# Sequential Redesign of a Minibinder Against an Elusimicrobiota 7-Cyano-7-deazaguanine Reductase

## The target surface and the starting design

The surface covered by the binder combines an exposed strand edge, a neighbouring helix, a greasy loop and part of the C-terminal tail. It belongs to NADPH-dependent 7-cyano-7-deazaguanine reductase from an unclassified member of the Elusimicrobiota, an enzyme of the queuosine pathway. The structures and binding effects described here are all computed, not measured, and any of them may be mistaken.

Target sequence: MTNDEKSKLSRKGLDVRLPEMDVFPNLFPGYRVTLSVPEYTSLCPKTGQPDFGTLTLAYVPGRWCVELKSFKLYIHAYRNVGISYENAVNRVLRDFVRACRPKWACLKGEFTPRGGIRSVVEAESGRRPKGFTRRSEVL

Starting design, a 68-residue minibinder: MRRRRYSDEEAQRFLEAMLAPANSDDEDAIELRHDFFEELKRLGLLGEPLRFRFEDGSYTNVVIEELD

Modelled complex:
């Protein structure tokens, strides 16, 4: 595999066109929303075989909340996307932050084990609110 | 005890009003969503794992919690 081919594989899935997430005005301060999607599916970028996992997104709204049906359609679209676990978690968080502009957000991906190895990927954006001691408690 | 505060259909309707409003720009719908949030708090649903069900049979687990 050439260096150019390795570079393209490492970026796979980051720029694929996906449905937009809709947002609506937040009316309240001082709360957190946690969304757990137990049926995440994407495709292994090397083999094309399905990968499975649970994505757990927690966020503290700023001006906007994410509209849940559009969020589900956005996540569902990954079933046709060749993308690594790391790229998926980071892209979902990036796209969410761009759409929703939360005060804080954290995304954890827990993926079905392969070869006896369980992969957990976590990404975070913004200043962590007081009252949270560990990321594992976002579930 | 806590089991009888709401039905699955009531929880779904509250979650739809809270997280999937049909008219997100409608100020009357925004005011109704405010009332629904206070109702969710009154019924003790804050901090409880709830299930938002989609028409295709899939679901998303939802927890709404106050910060302190």
């Amino acid at each position: 595999m050439t260096n150019d081919e390795k570079s393209k594989l490492s970026r796979k899935g980051l720029d694929v066109r996906l449905p937009e997430m809709d947002v609506f005005p937040n009316l309240f301060p001082g709360y957190r929303v946690t969304l757990s999607v137990p049926e995440y599916t994407s495709l292994c970028p090397k083999t094309g075989q399905p990968d499975f996992g649970t994505l757990t997104l927690a966020y503290v709204p700023g001006r906007w909340c994410v509209e849940l049906k559009s969020f589900k359609l956005y996540i569902h679209a990954y079933r046709n996307v060749g993308i690594s676990y790391e790229n998926a978690v980071n892209r979902v968080l990036r796209d969410f932050v761009r759409a929703c502009r939360p005060k804080w957000a954290c995304l954890k991906g827990e993926f079905t084990p392969r070869g006896g190895i369980r992969s957990v990927v976590e990404a975070e954006s913004g200043r962590r609110p007081k009252g949270f001691t560990r990321r594992s408690e976002v579930l | 005890m806590r089991r009888r505060r709401y039905s699955d259909e009531e929880a779904q309707r509250f979650l739809e009003a809270m997280l999937a409003p049909a008219n997100s720009d409608d100020e009357d719908a925004i005011e109704l969503r405010h009332d629904f949030f206070e109702e969710l708090k009154r019924l003790g649903l804050l901090g409880e794992p709830l299930r938002f069900r989609f028409e295709d049979g899939s679901y998303t687990n939802v927890v709404i919690e106050e910060l302190d």

Four regions of the target matter. The strand running from G30 to S36 offers its backbone for pairing. Beside it, F24, P25, L27 and F28 form a hydrophobic patch. The helix bearing L68, K69, F71 and K72 mixes greasy and positively charged groups, and the tail contributes F132, R135 and L139.

The binder's second strand pairs with the target strand through the backbones of N61, V63, E65 and L67, which meet S36, T34, R32 and G30. The side chain of E65 also forms a salt bridge with R32. Binder helix 2 places R33, H34 and F37 over the hydrophobic patch, while F52 and F54 on strand 1 cover L68 and K69. L19 and A20, at the end of helix 1, approach the same target helix. This design is the first reference.

## A20Y + R33H + F54N

The first candidate changes A20 in the loop after helix 1, R33 in helix 2 and F54 in strand 1. Predicted affinity falls sharply, and the starting design remains the reference. In the reference, A20 packs against K69, F54 covers L68, K69 and K72, and R33 both lies on F24 and hydrogen-bonds to the backbone of P25. None of the three new side chains is placed with confidence in the model. The contacts therefore cannot show which substitution does the damage.

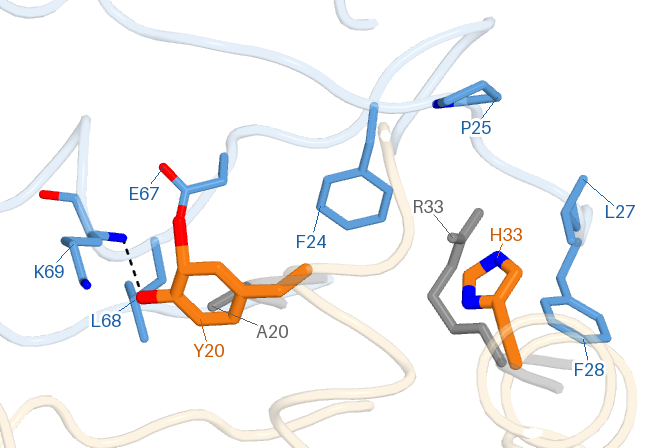
Close-up of A20Y and R33H near target residues F24, P25, L27, F28, E67, L68 and K69, with old side chains gray, new ones orange and the target's residues blue. Here and below, any dashes link polar atoms that lie close in one sampled model; the text follows the consensus of the predictions, so the two can differ.

## P21G + Y59F + E65L

This candidate alters P21 in the loop after helix 1, together with Y59 and E65 on strand 2. The combination is predicted to impair binding severely, so it is set aside. L65 keeps the backbone hydrogen bond with target R32 but cannot form the salt bridge that E65 made. G21 has little hold on F24, whereas F59 still rests on P38 as the tyrosine did. A20 also loses K69, and S24 loses F24; I64 gains Y31. Removing a negative charge opposite an arginine probably contributes, though the three effects are not separated.

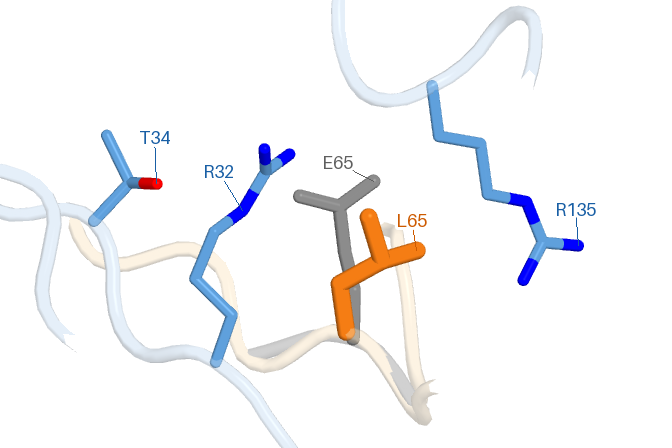
Close-up of E65L with target residues R32, T34 and R135.

## F52Y

A single substitution on strand 1 replaces phenylalanine with tyrosine. Predicted affinity rises, and F52Y enters the reference. F52 packs on target L68 and K69; Y52 keeps L68 but no longer packs on K69. Elsewhere, E16 now forms a salt bridge with K69, and F36 reaches F28 and Y31, while S24 loses F24. Tyrosine retains the aromatic ring and adds a polar hydroxyl, which may suit this partly greasy, partly charged area. The contact changes at position 52 alone would not explain the gain.

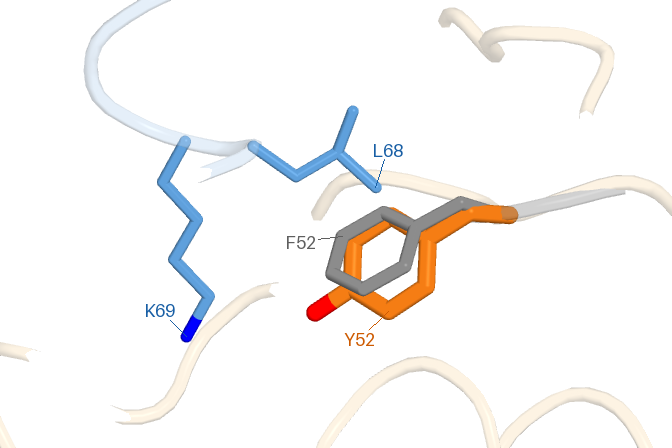
Close-up of F52Y with target residues L68 and K69.

## A20G + F54W + Y59W

Here the loop residue A20 is reduced to glycine, and two strand aromatics, F54 and Y59, become tryptophan. Computed binding goes down by a large margin, leaving the F52Y design as the reference. W54 preserves the contacts of F54 with L68, K69 and K72. The weaker points lie elsewhere: G20 no longer packs on K69, and W59 has only faint contact with S36, P38 and E39 where Y59 packed on P38. The salt bridge from E16 to K69 disappears, as does the packing of T60 on L35, although P21 gains E67. Tryptophan's extra bulk may be poorly accommodated on these strands, but the combination leaves the culprit open.

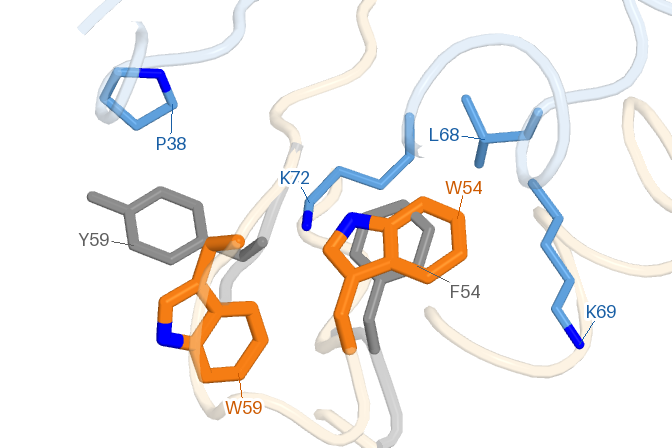
Close-up of F54W and Y59W with target residues P38, L68, K69 and K72.

## M18L + S24P + N61D

The next candidate combines M18L in helix 1, S24P in a loop and N61D on strand 2. It is predicted to improve binding, and all three substitutions are carried forward. P24 packs on target F24, where S24 had no steady contact in the reference. D61 keeps the backbone hydrogen bond with S36, and L18 is as marginal against F24 as M18 was. Helix 2 also shifts its contacts: I30 and R33 reach L27 and H34 reaches F28, while F36 gives up F28 and Y31. A nonpolar proline against an aromatic ring plausibly helps, but no variant isolates it from its companions.

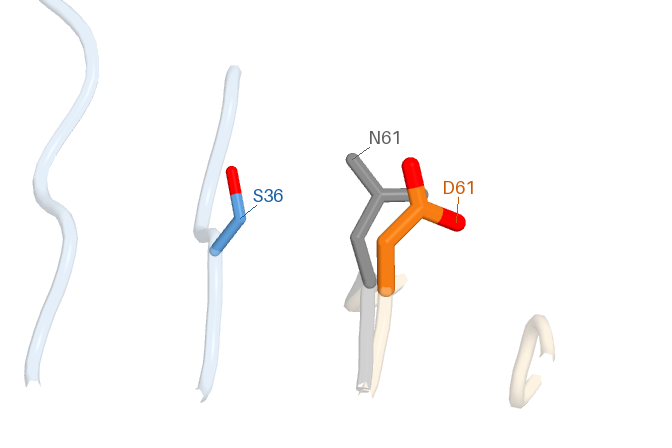
Close-up of N61D with target residue S36.

## A20M + S58T + V63I

This candidate enlarges three side chains: A20 in the loop, and S58 and V63 on strand 2. Computed binding is essentially unchanged, and the reference stays as it was. M20 spreads over E67, L68 and K69, where A20 touched only K69. T58 packs on E39, I63 preserves the backbone hydrogen bond with T34, and T60 gains L68. Against these additions, E16 loses its salt bridge with K69. The gains and that loss may offset each other, so more contact does not by itself mean stronger predicted binding.

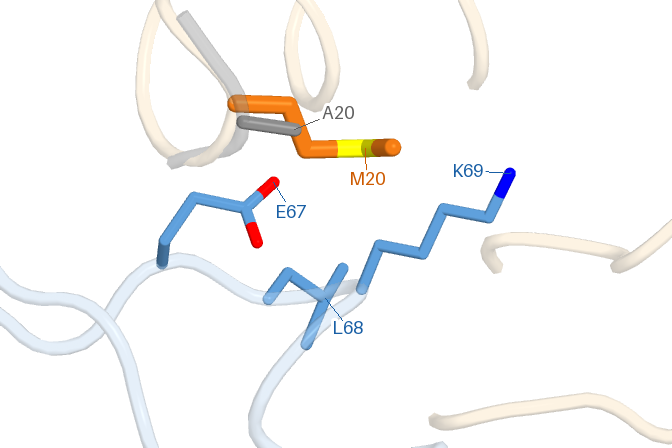
Close-up of A20M with target residues E67, L68 and K69.

## H34L

Tested alone, this substitution replaces a histidine in helix 2 with leucine. It leaves predicted affinity about where it was, and H34 is retained. Histidine packs on target F28; leucine does the same and adds L27. Both side chains evidently find a place beside the phenylalanine in the model, and the extra hydrophobic contact brings no clear benefit.

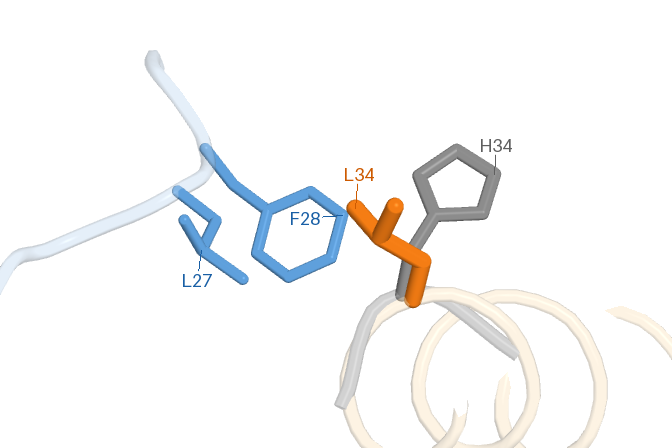
Close-up of H34L with target residues L27 and F28.

## R33N

R33, one turn from the previous site's neighbours in helix 2, is changed on its own to asparagine. Predicted affinity drops steeply, and the arginine stays. R33 packs on F24 and L27, whereas N33 makes only slight contact with F24 and F28. Asparagine is shorter and uncharged, so it probably cannot cover the same hydrophobic surface. With no other substitution present, the predicted loss can be assigned to this position.

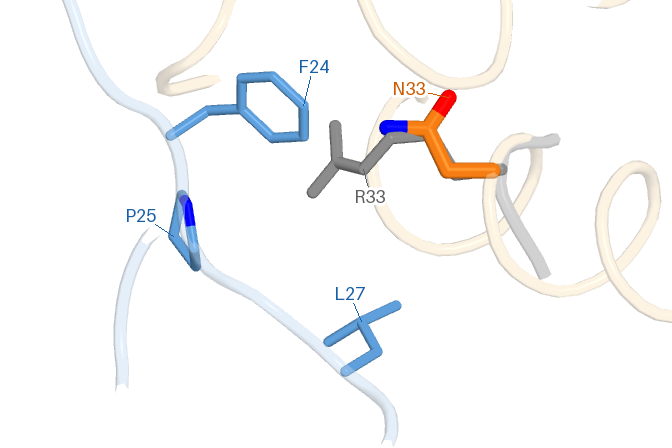
Close-up of R33N with target residues F24, P25 and L27.

## H34Q + F37K + Y52F + V63A

Two helix 2 residues, H34 and F37, change together with Y52 on strand 1 and V63 on strand 2. The set is predicted to weaken binding greatly, and none of it is kept. Q34 still packs on F28, F52 still packs on L68, and A63 holds the backbone hydrogen bond with T34. The clearest local change is at position 37: phenylalanine lies on F28 and Y31, but lysine has only loose contact with F28 and P29. R33 also loses L27. Placing a charged group among aromatic residues is a likely liability, although reverting Y52 to phenylalanine could contribute as well.

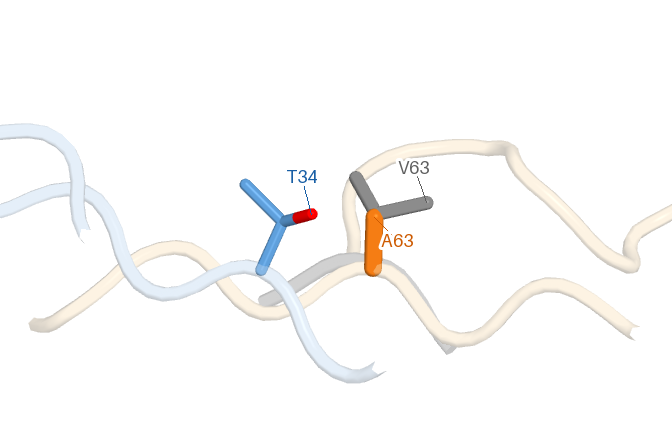
Close-up of V63A with target residue T34.

## Y52G

A single substitution now removes the whole side chain at position 52. Computed binding falls heavily, so Y52 remains. Glycine leaves no steady contact where tyrosine packed on L68. The disturbance extends further: E16 loses its salt bridge with K69, L19 its backbone hydrogen bond with L68, and A20 its packing on K69. New contacts from S58 to K72, V62 to L68 and I64 to V33 do not compensate in the prediction. The likely reason is the missing aromatic bulk over the target helix.

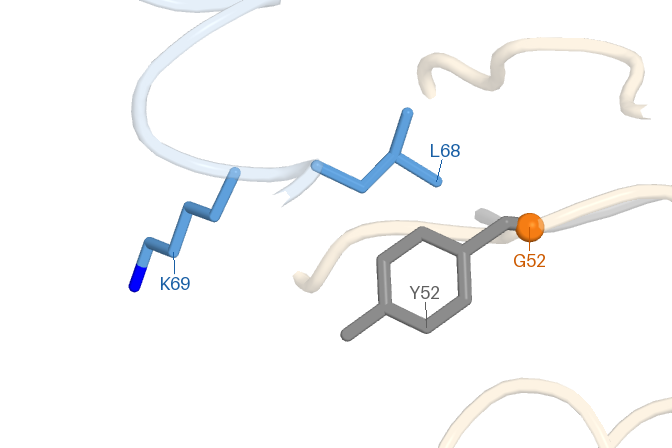
Close-up of Y52G with target residues L68 and K69.

## H34I + F37M + T60I

This candidate places isoleucine at 34 and methionine at 37, both in helix 2, and isoleucine at 60 on strand 2. Predicted affinity rises, and all three substitutions join the reference. I34 keeps the contact with F28, while M37 retains F28 but gives up Y31. The broadest change is at position 60: threonine packs only on L35, whereas isoleucine also covers V37, F71 and K72. R33 regains a side-chain hydrogen bond to the backbone of P25, and I30 loses L27. The larger hydrophobic side chain at 60 is a plausible source of the gain, but it is not tested alone.

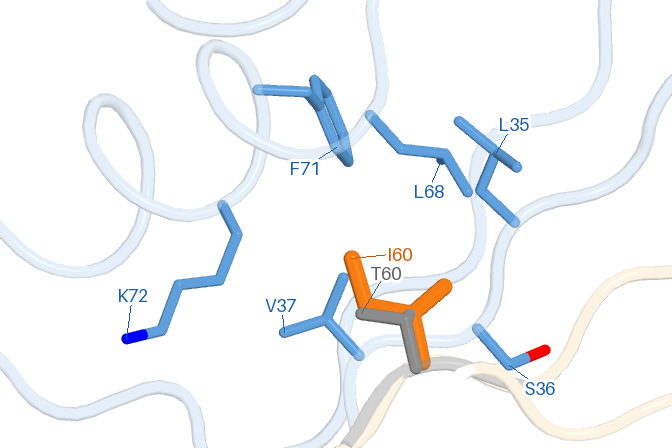
Close-up of T60I with target residues L35, S36, V37, L68, F71 and K72.

## S7D + D28E + F36A + P49I

Four positions without steady target contacts change next: S7 and P49 in loops, and D28 and F36 in helix 2. The candidate is predicted to bind better, and the four substitutions are carried forward. Only I49 acquires a direct contact, packing on L139 in the target's tail. M37 and L46 both gain Y31, while R3 comes close to R32, an unfavourable meeting of like charges. Hydrophobic contact at 49 may help, but D7, E28 and A36 touch nothing on the target, and the contacts do not reveal what they contribute.

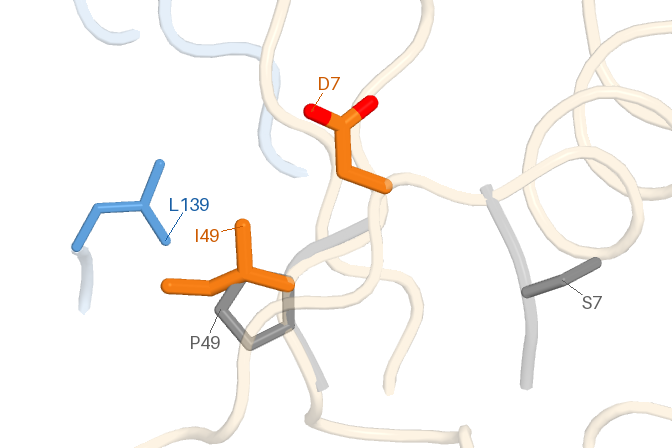
Close-up of S7D and P49I with target residue L139.

## L19W + E66V + L67M

Here L19 at the end of helix 1 becomes tryptophan, and E66 and L67 near the C-terminus become valine and methionine. Predicted affinity falls, though less drastically than in the worst candidates, and the reference is unchanged. W19 keeps its backbone hydrogen bond with L68 and spreads over F24, Y31, V33 and C65 as well. Yet V66 barely meets Y31, on which E66 packed, and M67 gives up Y31 and V60 while holding G30 and F132. M37 and L46 also lose Y31, and E65 no longer packs on R32. The wide reach of W19 may come at the expense of neighbouring contacts.

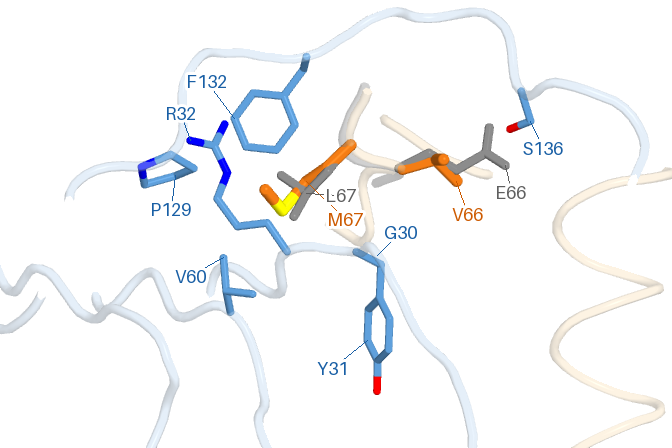
Close-up of E66V and L67M with target residues G30, Y31, R32, V60, P129, F132 and S136.

## Y52F + I60L + I64W

All three substitutions fall on the binder's strands: position 52 on strand 1, and 60 and 64 on strand 2. Together they cause a large predicted loss, and the reference keeps Y52, I60 and I64. F52 packs on L68 but not K69. L60 holds V37 and K72 and adds L68, but loses L35 and F71. W64 does gain Y31, yet the salt bridge from E16 to K69 and the backbone hydrogen bond from L19 to L68 both vanish. P24 moves from F24 to P25, while P21 gains E67 and I30 gains L27. Exchanging one greasy residue for another is evidently not neutral here, but the responsible change cannot be singled out.

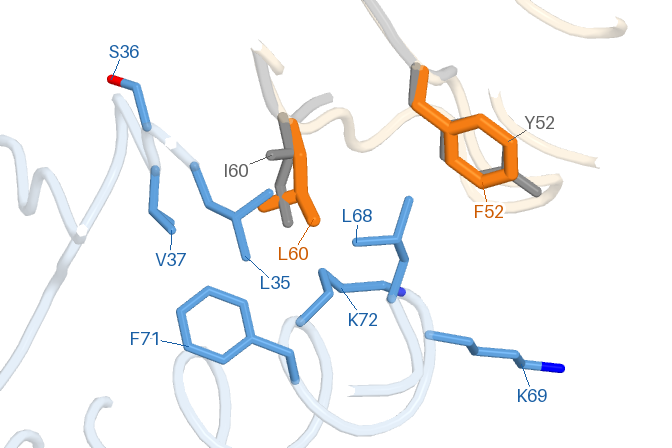
Close-up of Y52F and I60L with target residues L35, S36, V37, L68, K69, F71 and K72.

## E16M + R33H + I34L

This candidate changes E16 in helix 1 and the adjacent pair R33 and I34 in helix 2. Computed binding goes down markedly, and all three original residues stay. M16 has no steady contact, so the salt bridge between E16 and K69 is gone. H33 packs on L27 and F28 but loses F24 and the hydrogen bond to the backbone of P25. L34 covers L27 and F28, much as leucine did when tried alone. S58 gains a hydrogen bond to K72, but L46 loses Y31, I60 loses F71 and E65 no longer packs on R32. Losing the charged groups at 16 and 33 probably matters, in proportions that remain unknown.

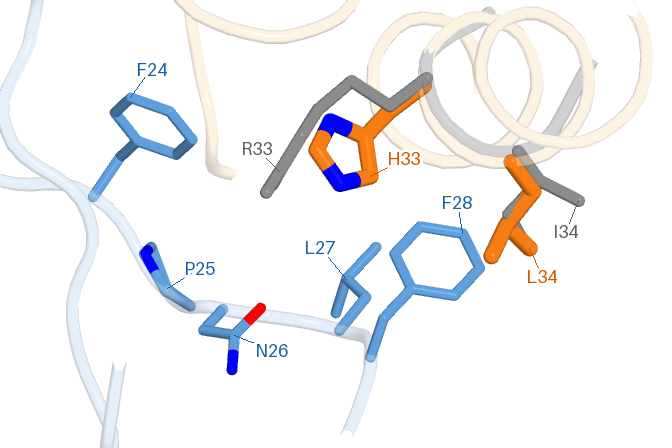
Close-up of R33H and I34L with target residues F24, P25, N26, L27 and F28.

## I64V

On strand 2, I64 is shortened by itself to valine. Binding is predicted to be much the same, and isoleucine is kept. V64 packs on Y31, which I64 only grazes along with R32. At the same time, L46 and E66 lose their packing on Y31. The tyrosine appears to exchange one set of neighbours for another, consistent with the flat result.

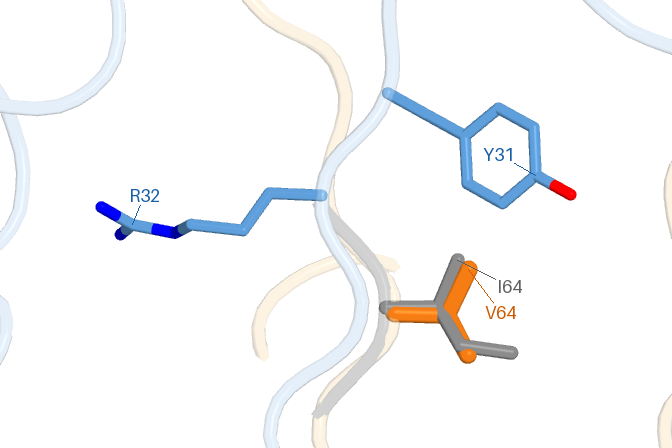
Close-up of I64V with target residues Y31 and R32.

## L18R + E65F + L67M

The last candidate changes L18 in helix 1, E65 on strand 2 and L67 in the C-terminal loop. It is predicted to impair binding strongly, and the reference stands. F65 keeps the backbone hydrogen bond and packing with R32 but not the salt bridge. M67 retains G30, Y31 and V60 and adds R32 and P129, while losing F132. R18 remains marginal against F24. L46 and E66 lose Y31, although R3 also moves out of its unfavourable closeness to R32. As with leucine at 65, the lost negative charge is a reasonable suspect, not a proven cause.

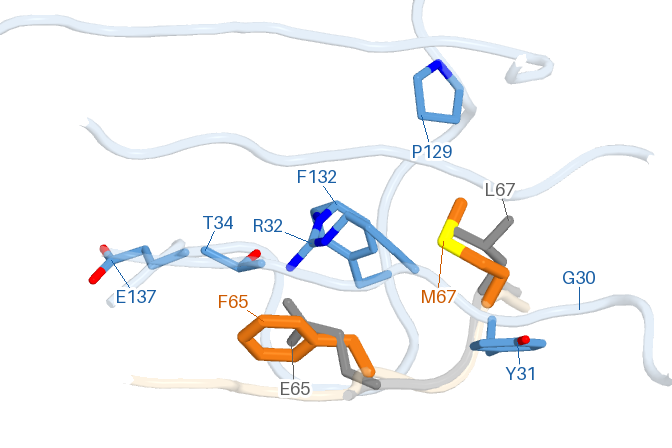
Close-up of E65F and L67M with target residues G30, Y31, R32, T34, P129, F132 and E137.

## The final design

The best design overall is the reference established by S7D + D28E + F36A + P49I. It also carries F52Y, M18L, S24P, N61D, H34I, F37M and T60I, and its predicted affinity is far higher than that of the starting design.

Final design: MRRRRYDDEEAQRFLEALLAPANPDDEEAIELRIDAMEELKRLGLLGEILRYRFEDGSYIDVVIEELD

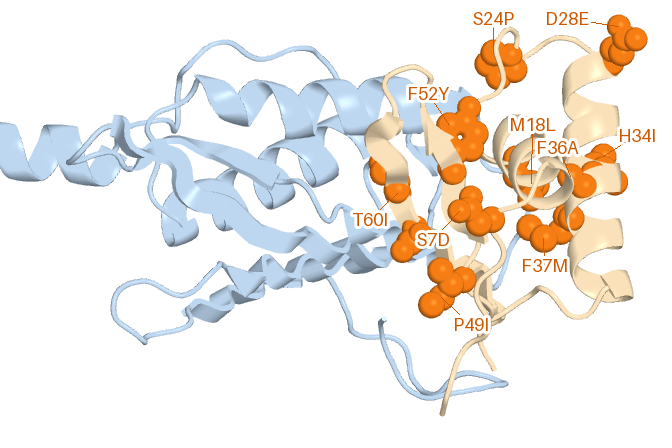
The whole final complex, with the target pale blue, the binder pale orange and side chains that differ from the start shown as orange spheres.

## What this target wants from a binder

The predictions favor a strand that pairs with G30 to S36 and carries well-chosen side chains around that backbone framework. Pairing alone is not enough: both neutral replacements of E65 keep the backbone bond to R32, yet appear in candidates with large predicted losses. A negative charge at 65 is therefore the safer choice. At 60, isoleucine is favored for its reach across L35, V37, F71 and K72; leucine appears only in a losing combination.

Over the target helix, position 52 calls for an aromatic side chain, with tyrosine predicted to be better than phenylalanine and glycine to be very poor. Phenylalanine at 54 is best left alone, since both asparagine and tryptophan occur in poor candidates. E16, facing K69, also seems worth keeping, though its only replacement is tested in company.

Against the hydrophobic patch, R33 is the clearest requirement: asparagine alone is predicted to be very damaging, and histidine fares badly in both its combinations. Position 34 is more forgiving, accepting histidine or leucine with little predicted difference, and isoleucine within an improved set. Position 37 favors a hydrophobic residue; lysine there is a risk. Proline at 24 and isoleucine at 49 accompany predicted gains, offering nonpolar contact to F24 and L139.

The main things to avoid are losing charge opposite R32 or K69, shortening R33, and stripping the aromatic group from 52. Added bulk or extra contacts are no guarantee of improvement, as the methionine at 20 and the tryptophans at 19, 54, 59 and 64 all suggest, each within a combination.